# Shaping a minibinder against an LprI family protein

The binder covers a largely helical surface of its target, a lysozyme inhibitor LprI family protein from Enterobacterales, or possibly one domain of it.

Target sequence: MKKLLLLFLVSFSTYAYENCTSENTAALEECSYNNYKLEDDALNYLYKTVIESFPEIKVEVTHSQKLWLKARDEICAYTPDDGAEYKINQNACLYQQTYERNRELNAIIMKEASRGGEQPMPKFKWNDYTKYHCEFMGKKFLDSGCKDRNQFLHSSQ

Starting binder, 87 residues: MRYEEYLRALRDAGRTPEEIARRLLEDALELAEENPRLSPEQAAFALLFQIPEDLDPEEILSAAERLAEDDEELAELVREARRVRRR

Predicted starting complex, target first:
Amino acid sequence: MKKLLLLFLVSFSTYAYENCTSENTAALEECSYNNYKLEDDALNYLYKTVIESFPEIKVEVTHSQKLWLKARDEICAYTPDDGAEYKINQNACLYQQTYERNRELNAIIMKEASRGGEQPMPKFKWNDYTKYHCEFMGKKFLDSGCKDRNQFLHSSQ
Amino acid sequence: MRYEEYLRALRDAGRTPEEIARRLLEDALELAEENPRLSPEQAAFALLFQIPEDLDPEEILSAAERLAEDDEELAELVREARRVRRR
Repeated sequence: MKKLLLLFLVSFSTYAYENCTSENTAALEECSYNNYKLEDDALNYLYKTVIESFPEIKVEVTHSQKLWLKARDEICAYTPDDGAEYKINQNACLYQQTYERNRELNAIIMKEASRGGEQPMPKFKWNDYTKYHCEFMGKKFLDSGCKDRNQFLHSSQ
Repeated sequence: MRYEEYLRALRDAGRTPEEIARRLLEDALELAEENPRLSPEQAAFALLFQIPEDLDPEEILSAAERLAEDDEELAELVREARRVRRR
């Protein structure tokens, strides 16, 4: 195969951040970090959107973000004692935590930007969201803080 | 119903990725029009970010970019979503 084809095959074989495949630990660390970094970029965009577009909830959302950061750091606290590949596991944990926080921030945006009138998009229901999402977070990720960091939005309904 | 479930319903009703992408961009423009605190790009990002993995978000995002190929207003809607997904 030519050099150009090899570069294309590397991109095809996954550059894909969801499918980190390699026997090289350094390559797996980089791949898992890049997956997390994309979600971190989305986090910064979504968080900025919430606090700038909905200033009436900025204090509460900032506090919610601090509670999430604490939960993330506690849940994803991998160290060398966890094994030689602990950085890969830490990056995967950070990815999953950040992916789900992005969905929480996006749900806040949708709640605050609910539309009236003639539209195909269903109106957002915060109580239904917290029932299913936060039970999932507690069970799958041992994230028992999900409801607490998002509970403030129930009072605005 | 969550927007994620709504998009799945469109697929289950036989909509193509291009038809789903078109509806999503229309929904984003309507969302921004009815909520001026959001720019059209912010609205589009929020909706594009909700595409579930079983609908192949890359396929739908690529379809949205094809719809925007000669339309700078539509291209602006997907700019940030592409930046965080193309890797």

Helix 3 of the binder lies across two target helices, one carrying Ala42, Tyr45 and Leu46, the other Asn106, Ile109 and Met110. The binder's N-terminus reaches a target loop at Met121 and Pro122, and its helix 5 sits beside target Asp41 and Tyr45.

All structures and binding outcomes here come from a model, and none is measured. Each step edits the current lead, the best design so far, and is compared with it.

## Helix 3 and its surroundings

Step 1. With p.Arg2Pro, p.Glu5Asp, p.Phe49Leu and p.Val84Ile applied, predicted binding is enhanced. In helix 3, Phe49 rests on target Ala42, Leu46, Asn102 and Arg103, whereas the smaller leucine keeps only Leu46. In helix 5, position 84 leaves target Asp41 and brushes Tyr17, Leu38, Glu39 and Ala42. Pro2 and Asp5 make no lasting contact. The binder shifts, settling its Arg37 on target Pro55 and its Leu38 on target Ser53. No edit can be credited alone, and all four enter the current lead.

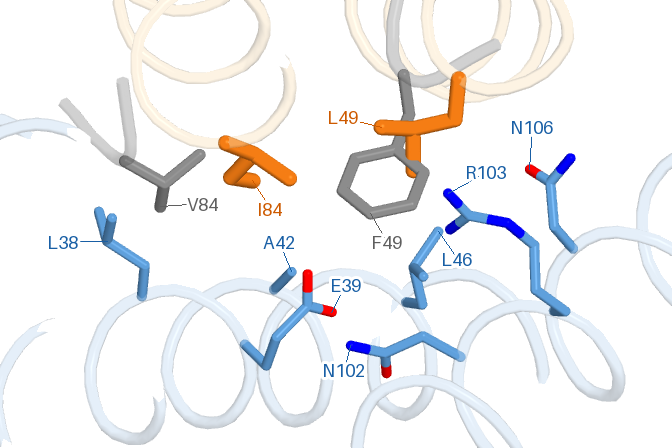
Edits p.Phe49Leu and p.Val84Ile near target Leu38, Ala42, Leu46 and Arg103, with old side chains gray, new ones orange and target residues blue. Dashes in these pictures mark polar contacts in a single prediction; some don't hold up in repeat predictions, and the text doesn't count them.

Step 2 tries p.Glu34Arg and p.Ala46Val; binding rises, per model. Valine keeps alanine's backbone hydrogen bond to target Asn106 and adds packing against Ile109 and Met110, plausibly because its branched side chain fills nonpolar space. Arg34, in helix 2, only grazes target Gly117 to Gln119, while binder Gln50 gains a hydrogen bond to target Asn106. Both edits carry forward.

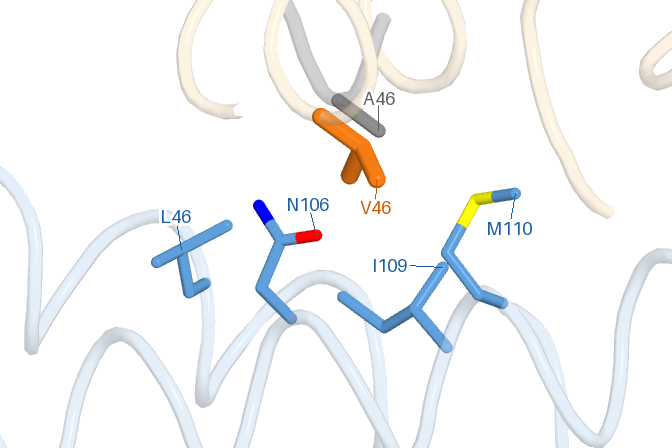
Edit p.Ala46Val beside target Asn106, Ile109 and Met110.

Step 3. Applied to the current lead, p.Val46Ala and p.Leu49Ala are predicted to be strongly detrimental. Ala46 retains the backbone bond but gives up target Ile109 and Met110. Ala49 loses leucine's light touch on target Leu46 and Arg103, and the pose moves. Trimming both side chains probably leaves helix 3 underpacked, and the edits are dropped.

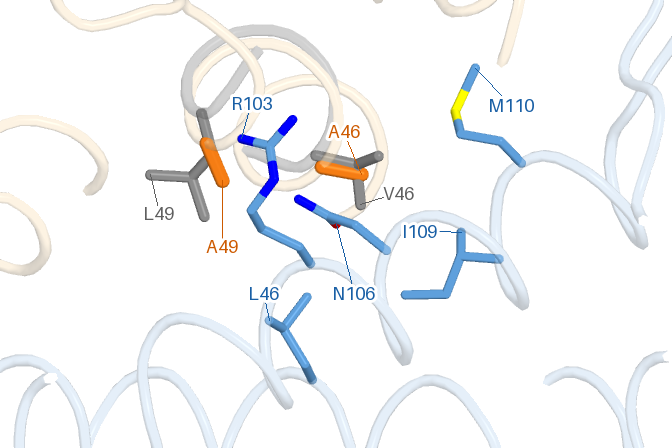
Edits p.Val46Ala and p.Leu49Ala facing target Leu46, Arg103, Asn106, Ile109 and Met110.

## The N-terminus, central loop and helix 3

Step 4. With p.Pro2Met and p.Tyr3Trp applied, expected binding is greatly reduced. Met2 skims target Pro122 as proline does, and Trp3 leans on Met121 as tyrosine does, so these contacts explain little. The added bulk may displace the binder, whose Leu31 leaves target Met121 as the pose shifts. Neither edit stays.

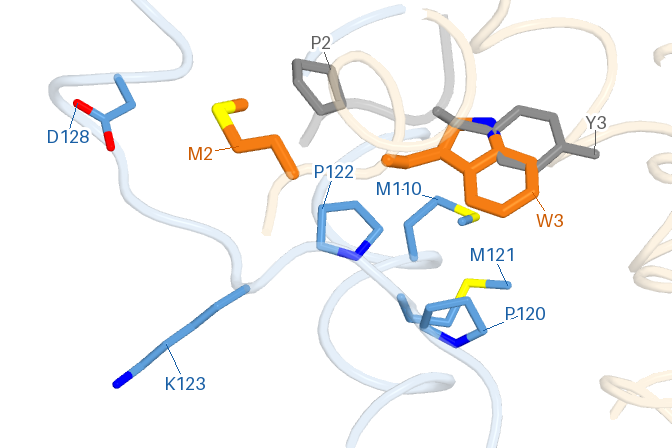
Edits p.Tyr3Trp and p.Pro2Met near target Met121 and Pro122.

Step 5 tries p.Leu38Arg and p.Leu49Ile; binding drops sharply, per model. In the current lead, loop residue Leu38 lies against target Ser53. The variant has no reliable placement, so its contacts are unknown. A long, charged arginine may fit that spot poorly, or isoleucine's branching may disturb helix 3. Both are discarded.

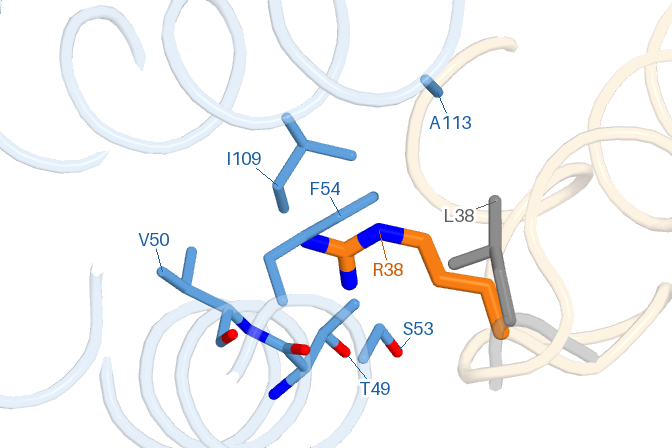
Edit p.Leu38Arg, laid onto the earlier pose, near target Ser53, Phe54 and Ile109.

Step 6. Together, p.Arg23Lys, p.Phe45Trp, p.Glu72Tyr and p.Ile84Val are predicted to be highly detrimental. Again the model cannot place the binder with confidence. Before editing, Arg23 and Glu72 contribute little contact, Ile84 meets target Leu38, and Phe45 nestles against target Ala42, Tyr45 and Leu46. Tryptophan may be too large there, though nothing isolates it. The current lead stands.

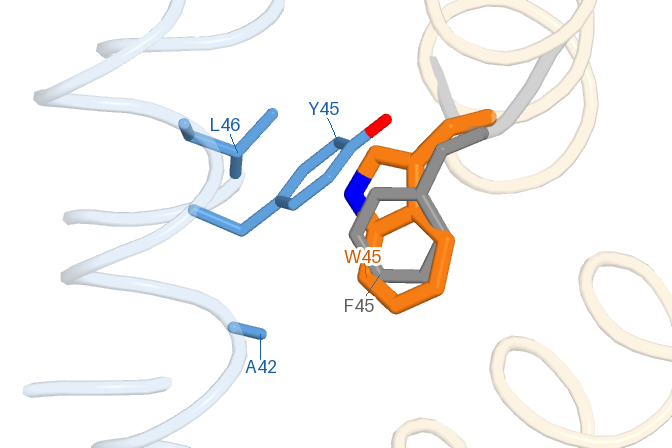
Edit p.Phe45Trp with target Ala42, Tyr45 and Leu46.

Step 7. With p.Pro2Arg, p.Val46Ala, p.Gln50Arg and p.Ile84Val applied, binding is presumably reduced. Arg50 preserves glutamine's hydrogen bond to target Asn106 and its packing on Met110. However, Ala46 again loses target Ile109 and Met110, Val84 loosens from target Leu38, and Arg2 slips off Pro122. Lost nonpolar packing is a likely cause, and the edits are set aside.

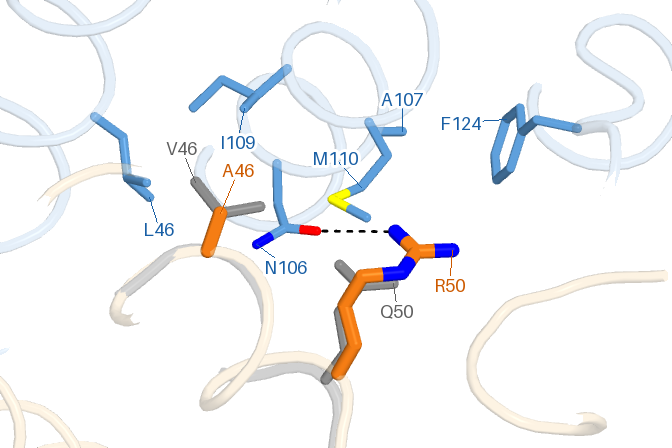
Edits p.Gln50Arg and p.Val46Ala around target Asn106, Ile109 and Met110.

## Helix 5 and its neighbours

Step 8 tries p.Glu76His and p.Leu77Tyr; binding holds about steady, per model. Glu76 only grazes target Phe12, whereas histidine hydrogen-bonds to target Tyr45. Tyr77 keeps leucine's contact with Tyr45 but loses Phe12. Gains and losses may cancel, and the current lead is unchanged.

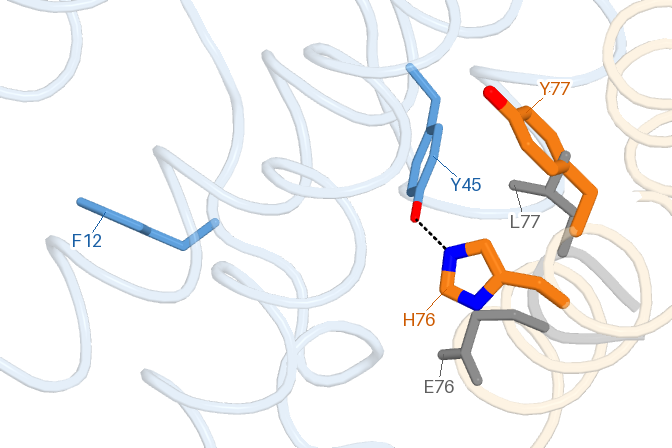
Edits p.Leu77Tyr and p.Glu76His beside target Phe12 and Tyr45.

Step 9. Applied to this binder, p.Glu73Gln and p.Glu80Ala are predicted to be roughly neutral. Glu73 has no stable partner, while glutamine reaches target Leu6 and Leu9. Ala80 still touches target Phe12 and removes a negative charge from beside Asp41. These changes look favorable, so the contacts leave the flat result unexplained. Neither edit is kept.

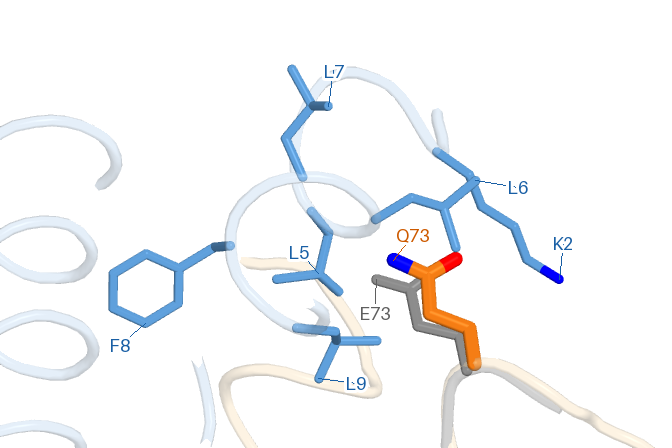
Edit p.Glu73Gln near target Leu6 and Leu9.

Step 10. With p.Leu47Tyr and p.Leu77Gln applied, modelled binding is much reduced. Tyr47, in helix 3, meets target Met110 as leucine does. Gln77 keeps target Tyr45 and adds a hydrogen bond to it, but loses Phe12. That loss is tolerated in step 8, so the cause may instead be glutamine's polarity or crowding by Tyr47. Both edits are dropped.

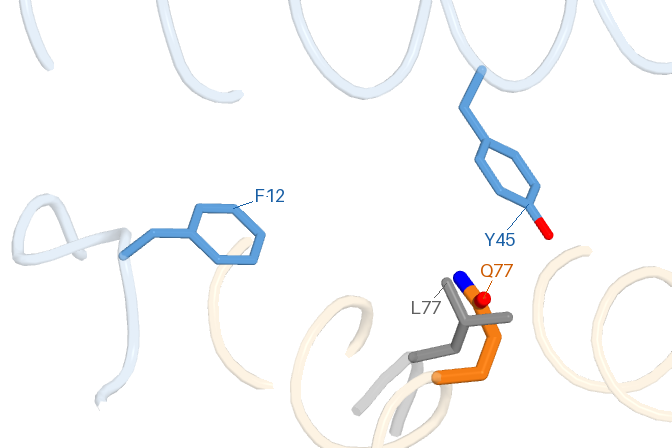
Edit p.Leu77Gln with target Phe12 and Tyr45.

Step 11 tries p.Leu49Lys and p.Arg83Lys; binding falls steeply, per model. Lys49 forms a salt bridge with target Glu39, and the pose shifts. In the current lead, Arg83 lies along target Thr14 to Ala16 and hydrogen-bonds to the backbones of Ser13 and Tyr17. Lys83 retains none of this, suggesting that charge alone may not replace arginine's broad guanidinium group. Neither edit advances.

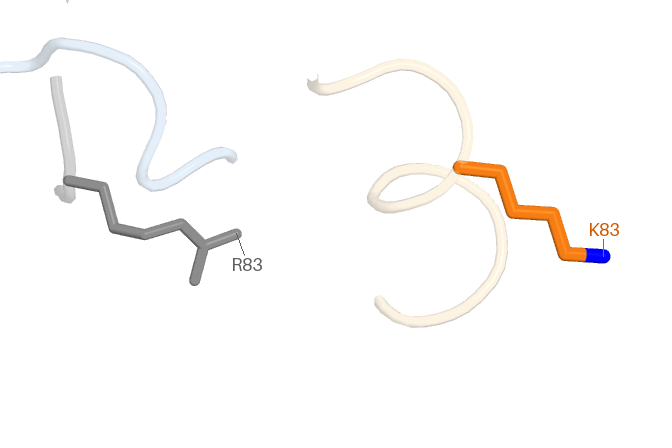
Edit p.Arg83Lys, with the old binder laid onto the new pose and no target residue close enough to draw.

## Helices 2 and 3 and the loop between them

Step 12. As a set, p.Asp27Gly, p.Arg34Glu, p.Leu49Arg and p.Glu73Asp are predicted to be very detrimental. Gly27 loses aspartate's contact with target Met121, and glycine can also destabilize a helix. Glu34 still skims the target loop, and Asp73 remains unengaged. Arg49, like lysine, pairs with target Glu39 in a shifted pose, so this salt bridge seems insufficient to offset the losses. The current lead remains.

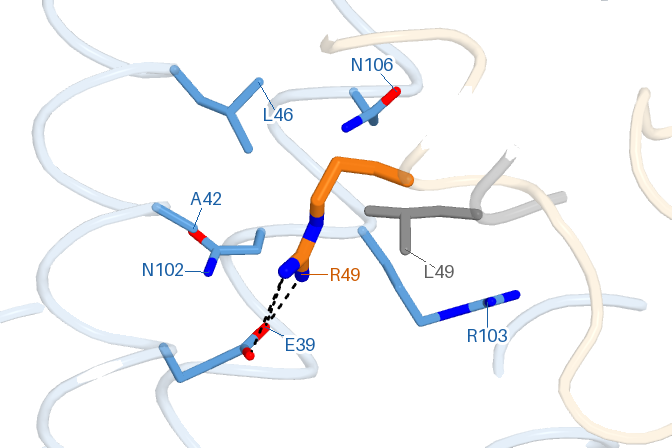
Edit p.Leu49Arg near target Glu39, Leu46 and Arg103.

Step 13. With p.Tyr6Arg, p.Asp27Tyr, p.Gln50Met and p.Leu77Phe applied, predicted binding is greatly reduced. Met50 keeps target Met110 but cannot supply glutamine's hydrogen bond to Asn106. Positions 6, 27 and 77 lose their respective holds on target Pro120, Met121, and Phe12 with Tyr45. The binder adopts a different pose, so these losses may be consequences as much as causes. None of the edits is retained.

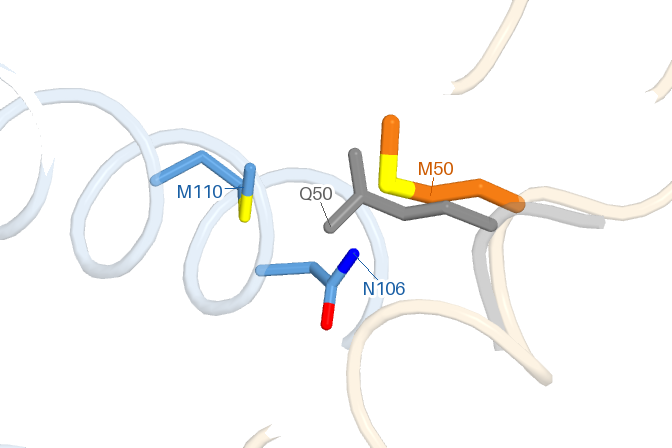
Edit p.Gln50Met beside target Asn106 and Met110.

Step 14 tries p.Glu30Leu and p.Gln50His; binding drops markedly, per model. Leu30, in helix 2, packs against target Pro120, which glutamate only brushes. His50 keeps the hydrogen bond to target Asn106 and the Met110 contact, but no longer packs on Asn106. Binder Gln42 also loses its bond to target Ser53. Such small changes do not readily explain so large a fall. Both edits are discarded.

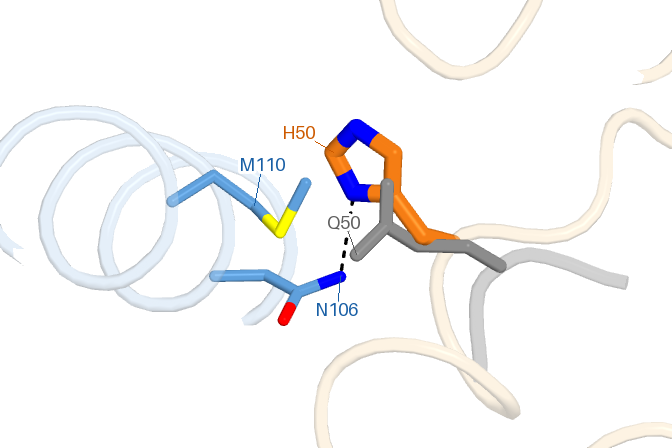
Edit p.Gln50His with target Asn106 and Met110.

Step 15. Applied to the current lead, p.Arg37Asn and p.Leu49Trp are predicted to be strongly detrimental. Asn37 holds target Ser53 but loses Pro55. Trp49 spreads over target Tyr99, Asn102, Arg103 and Asn106, far exceeding leucine's light contact. Yet the pose shifts and binder Leu77 leaves target Phe12 and Tyr45, perhaps because the large ring props helix 5 away. Neither edit is kept.

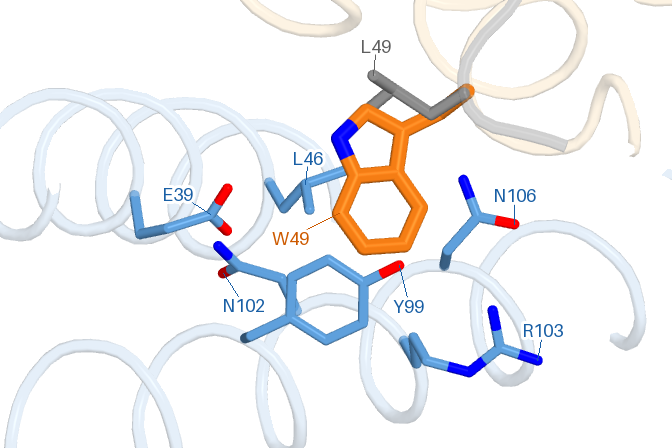
Edit p.Leu49Trp against target Tyr99, Asn102, Arg103 and Asn106.

## The interface as a whole

The best design comes from step 2 and carries p.Arg2Pro, p.Glu5Asp, p.Glu34Arg, p.Ala46Val, p.Phe49Leu and p.Val84Ile. It is predicted to bind far better than the starting binder, with a confidently modelled interface.

Final sequence: MPYEDYLRALRDAGRTPEEIARRLLEDALELAERNPRLSPEQAAFVLLLQIPEDLDPEEILSAAERLAEDDEELAELVREARRIRRR

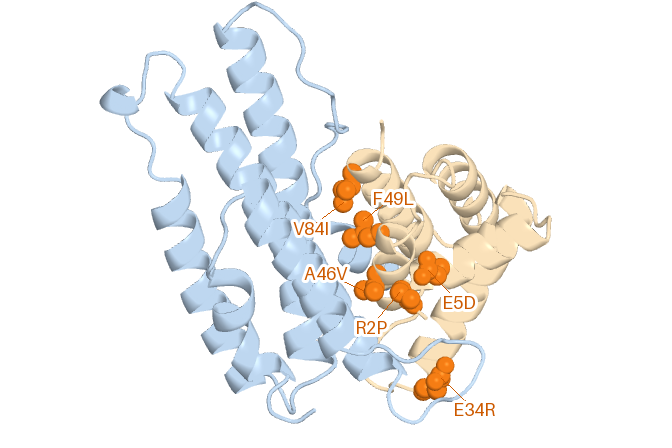
The final complex, with the target pale blue, the binder pale orange and side chains that differ from the start as orange spheres.

The predictions favor a closely fitted nonpolar face on binder helix 3: Phe45 against target Ala42, Tyr45 and Leu46, Val46 against Ile109 and Met110, and Leu47 against Met110. They also favor a flexible hydrogen-bonding residue, Gln50, at target Asn106, and a medium-sized leucine at binder position 49.

Around this core, the favored design places Arg37 and Leu38 at target Ser53, Tyr3 and Asp27 at target Met121, Arg83 along target Ser13 to Tyr17, and Ile84 on target Leu38. Binder positions 73, 76, 77 and 80 accept some changes without predicted gain.

Because every step combines edits, the cautions are inferences. The predictions disfavor alanine at binder position 46, tiny, charged or very bulky residues at 49, larger rings at 3 and 45, and extra contacts that come at the cost of the overall pose.